Q: The target is a hemerythrin-like domain-containing protein from sulfur-oxidizing symbionts, and the binder is an 86-residue minibinder.

Target sequence: MKKIIWEDEFSVGVEELDRQHKQIIEVINTLADKPRMFRRFQNVSSALMELTNYVSEHFLLEEKLLQENGYPNLLEHPKKHTLYSNKIVDFCQGSLDGKRDVPTELIDFLTHWWTNHILHEDMQYKAFFKEKGVK

Starting design: SNGMTLEEMKKKLEEKMKEKEPILKEIDELSEGFDEDLSDEEQEEKLVEMAKSGDEEKKKKAKRLVELLKFINPRLYDELYIRVNQ

The two are predicted to dock like this:
Amino acid sequence: MKKIIWEDEFSVGVEELDRQHKQIIEVINTLADKPRMFRRFQNVSSALMELTNYVSEHFLLEEKLLQENGYPNLLEHPKKHTLYSNKIVDFCQGSLDGKRDVPTELIDFLTHWWTNHILHEDMQYKAFFKEKGVK
Amino acid sequence: SNGMTLEEMKKKLEEKMKEKEPILKEIDELSEGFDEDLSDEEQEEKLVEMAKSGDEEKKKKAKRLVELLKFINPRLYDELYIRVNQ
């Protein structure tokens, strides 16, 4: 069972980004806690739909804050968001096709991606946001 | 990607969930007695054991569950159908 436990080190210093990260982590953890194979299609589909809602809002806010405050090298961040979205679409299609490995592969992908995104990518912005007074 | 946006894929999932609602409800009812802490493999083994049980009620329930999987997990259905009918 792979859960992401929120700790203070996950904070990027921006309240709304932290709130959105917590929402996304909760969806991932809920998906990881529901092992019933008979409800797997429902659980995976619900998680993917919730993630689509929260992640779209989250990526837009990240990109807006970086752009408005003049973060250098902005082109890399949206590319990573596009690659993530394409991967999620692939998982959605696999789920619709009934592929057996989708729930395990999805949980592994989400856990790895979001941990890395928060701790290594968004954390790079923490000092920048603090310098610009973004809270 | 298959050229579909994430939002378009979300709508497709919502439509499929709605289409399958009666089947999903029957699955929930028939699977109520399964322990939520069982692994996938343990649930599969339990289902096969039930389908081969001398208890006619367990056997009917398990076979119906396997039939319903055809609509939501066709690959698992194919695998379990063979095991249940051996």

How does this design sit on the target?

A: The complexes here are modelled, and every binding outcome is predicted from them, with nothing measured. The binder lays its first helix along a mostly helical site. Its Leu6, Met9 and Leu13 cover a patch that includes target Met49, Thr52, Val89 and Leu96. Farther along, binder Ile27, Phe34, Leu47 and Leu65 gather around target Phe38, while acidic side chains pair with target Arg39, Arg40 and Arg100. This design is the first baseline, meaning the best so far, on which each mutant is built.

Q: True or false: with binder Asp40 to Glu, the mutant binds less tightly than the baseline.

A: False; predicted binding is roughly equal, so the baseline stays. Either acid at this second-helix position forms a salt bridge with target Arg40. The longer glutamate also rests against that arginine, to no evident benefit.

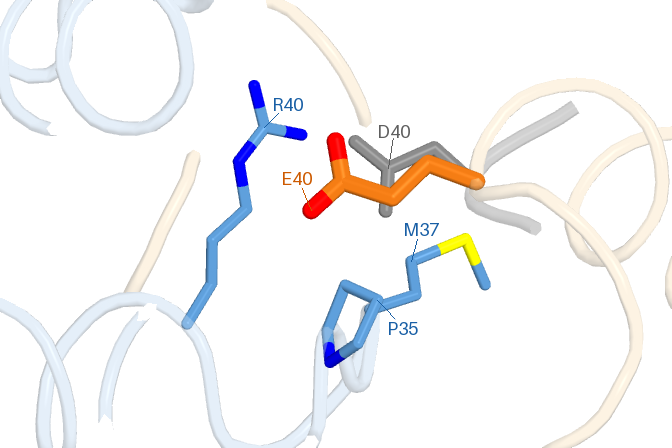
Binder Asp40 to Glu, with the old side chain gray, the new one orange, and target Pro35, Met37 and Arg40 blue. Throughout, dashed lines are the polar contacts of just the one model drawn; the description keeps to bonds found in a majority of the models.

Q: True or false: binder Leu38 to Val strengthens binding.

A: False; computed binding is essentially unchanged. Neither side chain at this loop position keeps in touch with the target. Elsewhere, binder Asn2 loses its hydrogen bond to target Gln93 at no apparent cost.

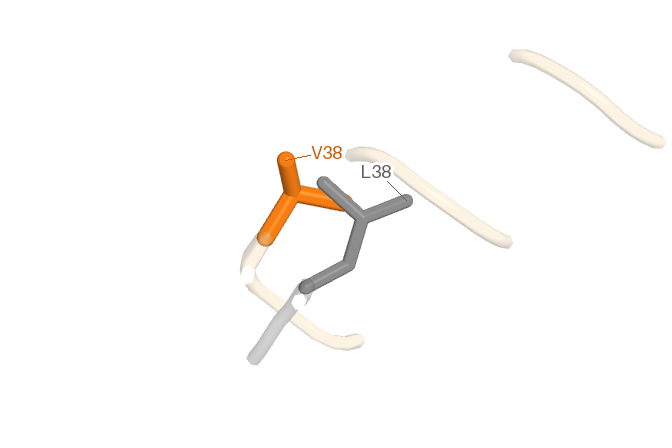
Binder Leu38 to Val, with no target residue near enough to draw.

Q: What does binder Tyr81 to Phe do to complex formation?

A: It is predicted to leave it unaffected. The mutation removes a hydroxyl in the fourth helix, where neither ring makes lasting contact with the target.

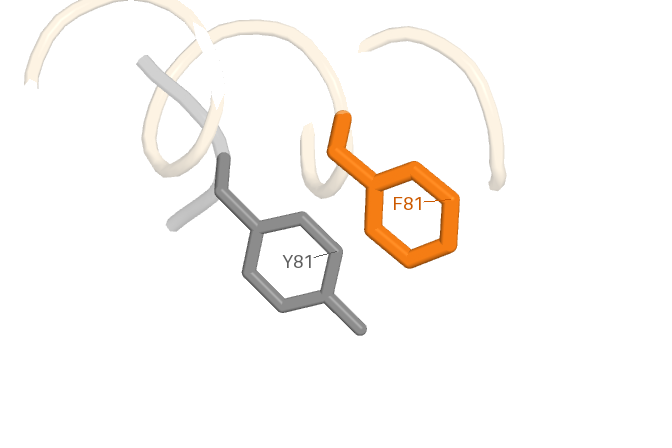
Binder Tyr81 to Phe, with no target residue in drawing range.

Q: Would I regret ordering binder Glu44 to Asp with Arg75 to Leu?

A: Probably; predicted binding gets far worse. In the baseline, Glu44 in the second helix lies against target Met37 and pairs with target Arg100, while Arg75 in the fourth grazes target Gly98 and Lys99. The mutant cannot be placed reliably, so there are no new contacts to explain the loss, and neither mutation can be blamed alone.

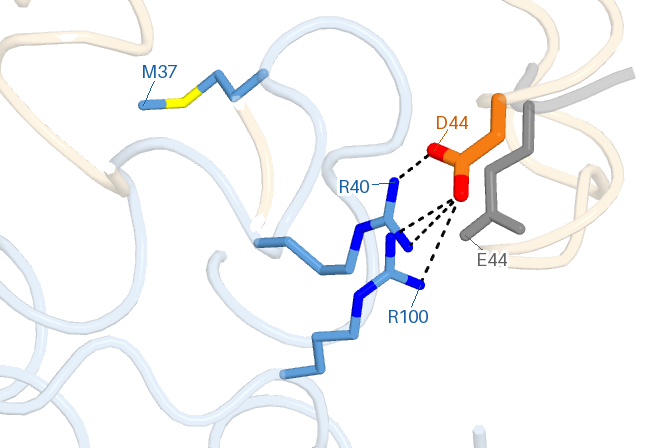
Binder Glu44 to Asp, beside target Met37, Arg40 and Arg100.

Q: Does the mutant with binder Lys16 to His and Glu79 to Trp bind more tightly than the baseline?

A: No, it is expected to bind about as tightly. In the first helix, His16 keeps lysine's contact with target Leu96 and adds target Phe41. In the fourth, Trp79 gives up the salt bridge to target Arg100. A gain may offset a loss, or both may matter little.

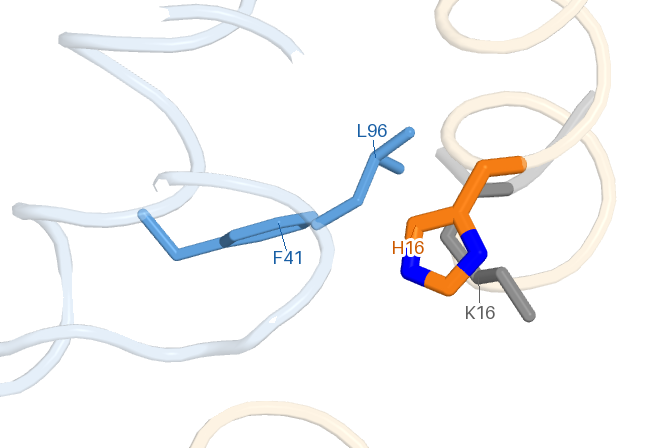
Binder Lys16 to His, near target Phe41 and Leu96.

Q: True or false: the binder's Lys16 to Pro mutant binds less tightly than the baseline.

A: True, it is predicted to bind less tightly. Lysine leans on target Leu96, whereas the mutant has no dependable bound arrangement. Proline lacks the backbone hydrogen needed for helical hydrogen bonding, so it may distort the first helix.

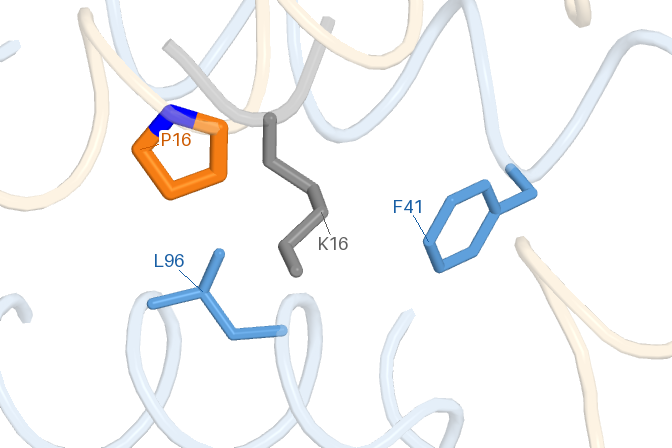
Binder Lys16 to Pro, near target Phe41 and Leu96.

Q: True or false: binder Glu44 to Tyr strengthens binding.

A: False; modelled binding is essentially unchanged. Tyrosine only brushes target Met37, and the salt bridges from binder positions 44 and 79 to target Arg100 disappear. That suggests those charge pairs are dispensable here.

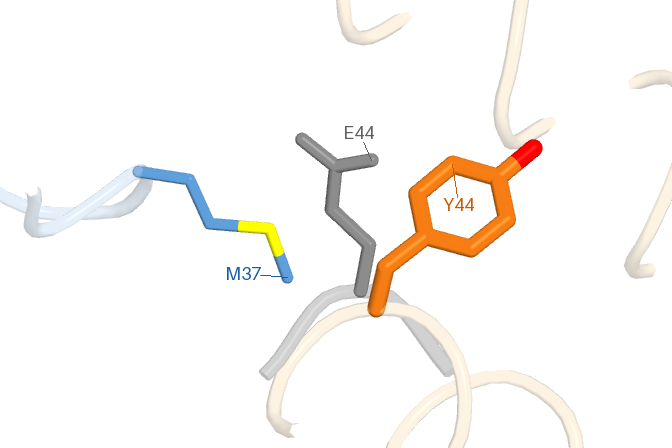
Binder Glu44 to Tyr by target Met37, with the old binder laid onto the new pose.

Q: What is the forecast for complex formation with binder Lys10 to Arg?

A: It is predicted to be favoured, and this mutant becomes the baseline. Lysine, in the first helix, touches target Met49 and Thr52 and hydrogen-bonds to target Asn53. Arginine keeps the positive charge but, in this model, only the Met49 contact. Far away, binder Ser31 gains a hydrogen bond to target Arg36. The local contacts do not explain the improvement.

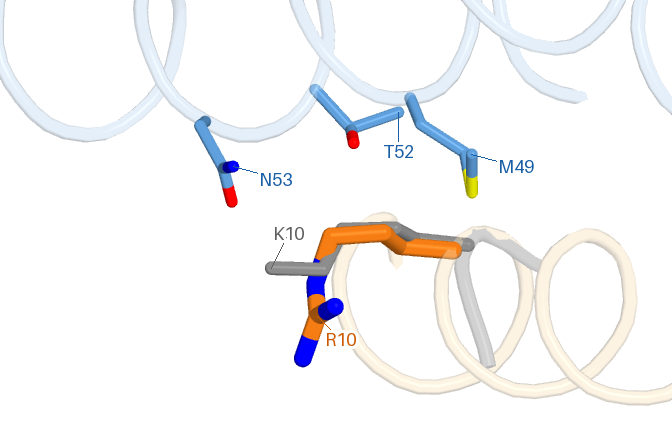
Binder Lys10 to Arg, facing target Met49, Thr52 and Asn53.

Q: Is binder Lys16 to Gly with Glu44 to His something I'd regret ordering?

A: No, predicted binding improves, and both mutations join Arg10 in the baseline. Glycine loses most of lysine's contact with target Leu96, while histidine sits against target Met37 as glutamate does. These contacts offer no clear reason for the gain, and neither mutation can take the credit alone.

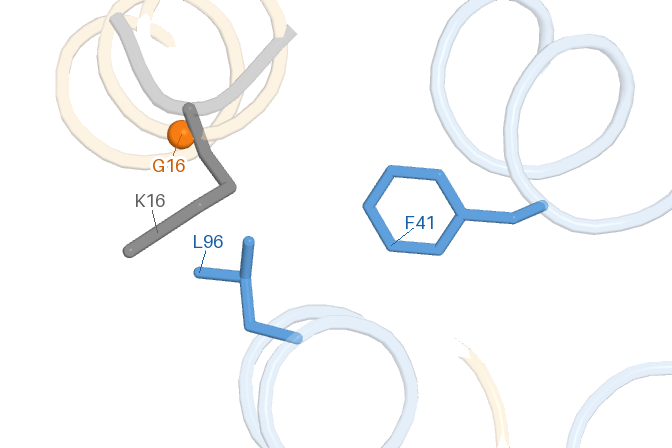
Binder Lys16 to Gly, near target Phe41 and Leu96.

Q: Does binder Leu6 to Pro give tighter binding than this baseline?

A: No, computed binding is weaker. Leucine, early in the first helix, nestles among target Thr52, Val55, Ser85, Ile88 and Val89. Proline merely skims Thr52 and Ser85, so it probably leaves this largely hydrophobic patch underfilled and may also disturb the helix.

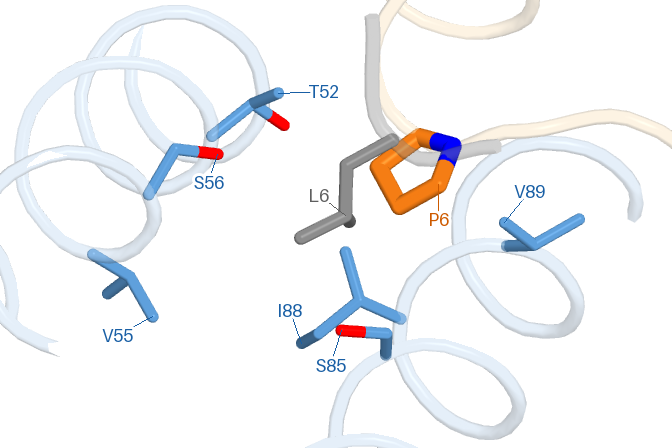
Binder Leu6 to Pro, among target Thr52, Val55, Ser85, Ile88 and Val89.

Q: True or false: with binder Asn73 to Tyr, the mutant binds less tightly than the baseline.

A: False; it is predicted to bind more tightly, and Tyr73 is carried forward. Asparagine, in the loop after the third helix, hardly reaches target Gly98. Tyrosine lies against target Gly98 and Arg100 and hydrogen-bonds to the backbone of target Phe41. Its ring and hydroxyl plausibly span a gap too wide for asparagine. Nearby, binder Leu76 also comes to rest on target Arg100.

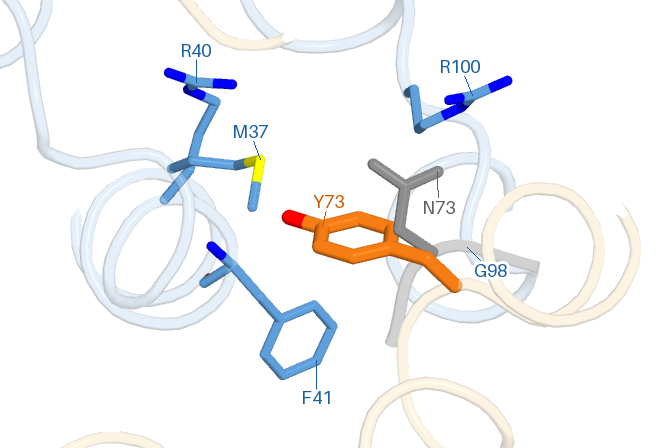
Binder Asn73 to Tyr, with target Met37, Arg40, Phe41, Gly98 and Arg100.

Q: True or false: binder Asp40 to Asn strengthens binding.

A: False; modelled binding gets weaker. Aspartate now contacts target Met37 as well as pairing with target Arg40. Asparagine, similar in size but neutral, loses the salt bridge and only grazes those residues. Since glutamate is tolerated in the starting design, the negative charge is probably what matters.

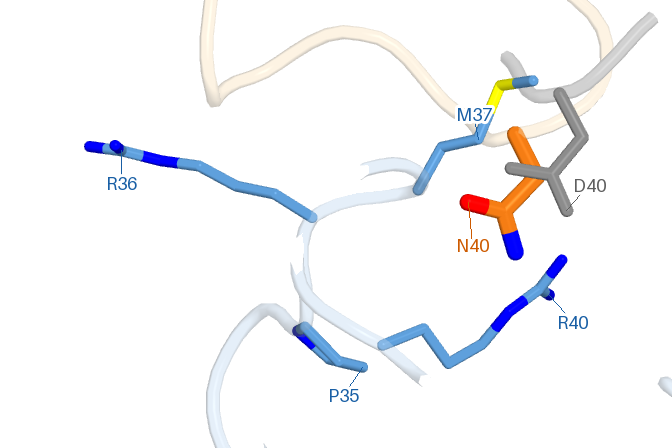
Binder Asp40 to Asn, beside target Pro35, Arg36, Met37 and Arg40.

Q: How does complex formation respond to binder Lys12 to Gly with Leu47 to Arg?

A: It is predicted to be strongly disfavoured. In the baseline, Lys12 in the first helix hydrogen-bonds to target Gln93 and touches target Leu96, while Leu47 in the second meets target Phe38. The mutant has no trustworthy placement. A charge in that hydrophobic cluster could be costly, and glycine could loosen the first helix, but their effects cannot be separated.

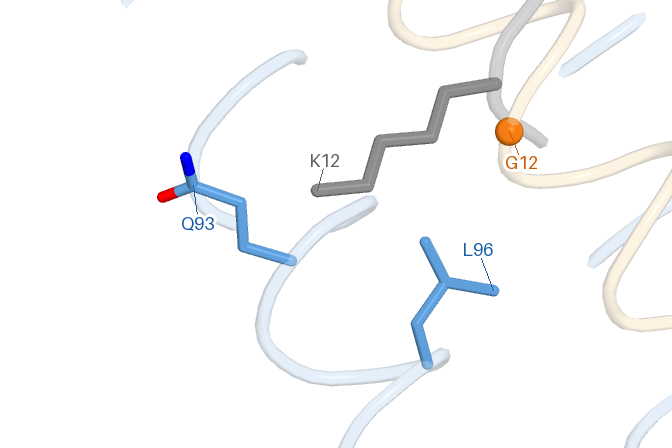
Binder Lys12 to Gly, near target Gln93 and Leu96.

Q: Binding-wise, would I regret ordering binder Glu14 to Tyr?

A: Not really; expected binding is about the same, and the baseline keeps Glu14. Either side chain reaches from the first helix to target Met49, and the ring finds no new partner.

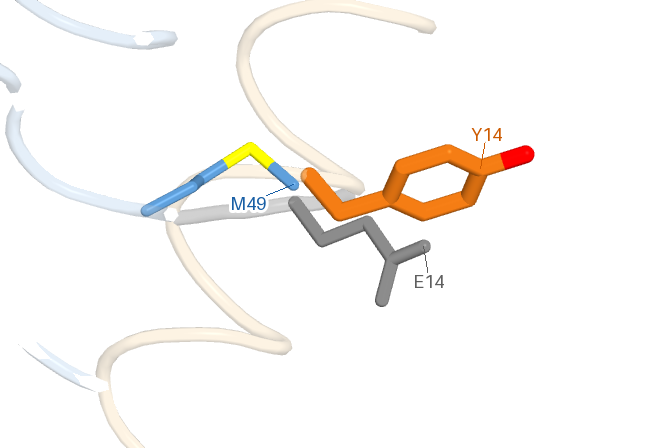
Binder Glu14 to Tyr, next to target Met49.

Q: Does the binder's Ile72 to Ala mutant bind more tightly than the baseline?

A: No, it is predicted to bind far less tightly. Isoleucine, at the end of the third helix, presses against target Phe41, while the small alanine has no lasting target contact. Binder Tyr73 also loses its contact with target Arg100, so isoleucine may both cover the phenylalanine and help position its neighbour.

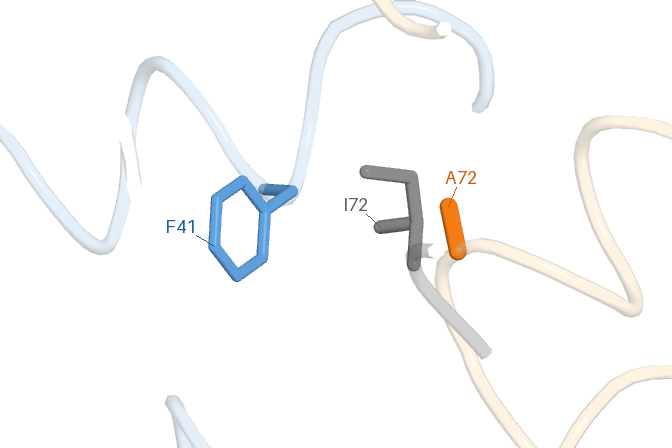
Binder Ile72 to Ala, next to target Phe41.

Q: True or false: with binder His44 to Glu and Tyr73 to Gln, the mutant binds less tightly than the baseline.

A: True, predicted binding is weaker. Binder position 44 contacts target Met37 either way. Glutamine only brushes target Met37 and Arg40, losing tyrosine's hydrogen bond to the target Phe41 backbone and its contacts with target Gly98 and Arg100. That fits the earlier gain from Tyr73, though this pair does not isolate either mutation.

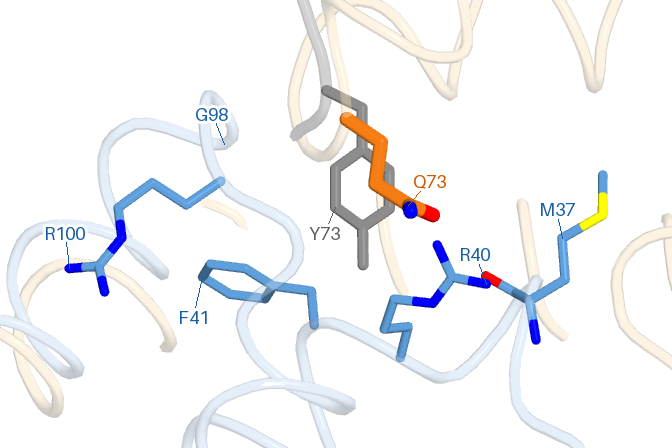
Binder Tyr73 to Gln, with target Met37, Arg40, Phe41, Gly98 and Arg100.

Q: Which design comes out best overall?

A: The binder carrying Lys10 to Arg, Lys16 to Gly, Glu44 to His and Asn73 to Tyr. Its predicted binding is far better than the starting design's, and its interface is modelled with confidence.

Final design: SNGMTLEEMRKKLEEGMKEKEPILKEIDELSEGFDEDLSDEEQHEKLVEMAKSGDEEKKKKAKRLVELLKFIYPRLYDELYIRVNQ

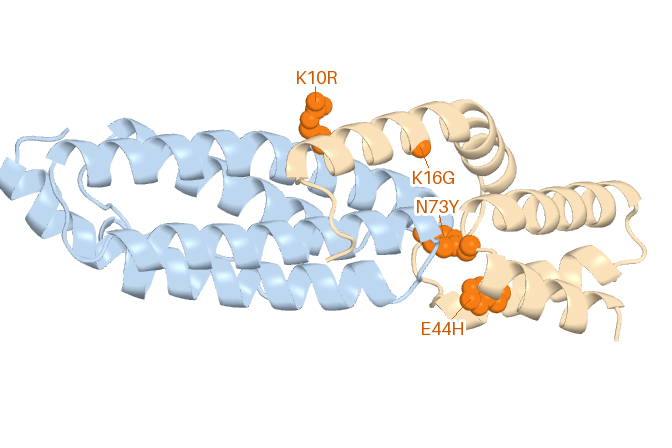
The whole final complex, with the target pale blue, the binder pale orange, and side chains that differ from the start as orange spheres.

Q: So what does this target want from a binder?

A: The predictions favour substantial hydrophobic side chains at binder positions 6 and 72: leucine for the patch around target Val55 and Ile88, and isoleucine against target Phe41. They favour tyrosine at binder position 73, reaching the target's backbone and Arg100, and an acid at position 40, facing target Arg40. Binder Arg10 is preferred too, as is the pairing of Gly16 with His44, for reasons the contacts leave unclear. The hydrophobic cluster around target Phe38 persists in the final model, although no mutant isolates its contribution.

The predictions argue against proline at binder positions 6 and 16, neutralizing Asp40 and shrinking Ile72. They also go against Gly12 with Arg47, Asp44 with Leu75, and Glu44 with Gln73. Conservative swaps away from the interface, as at binder positions 38 and 81, are expected to offer little.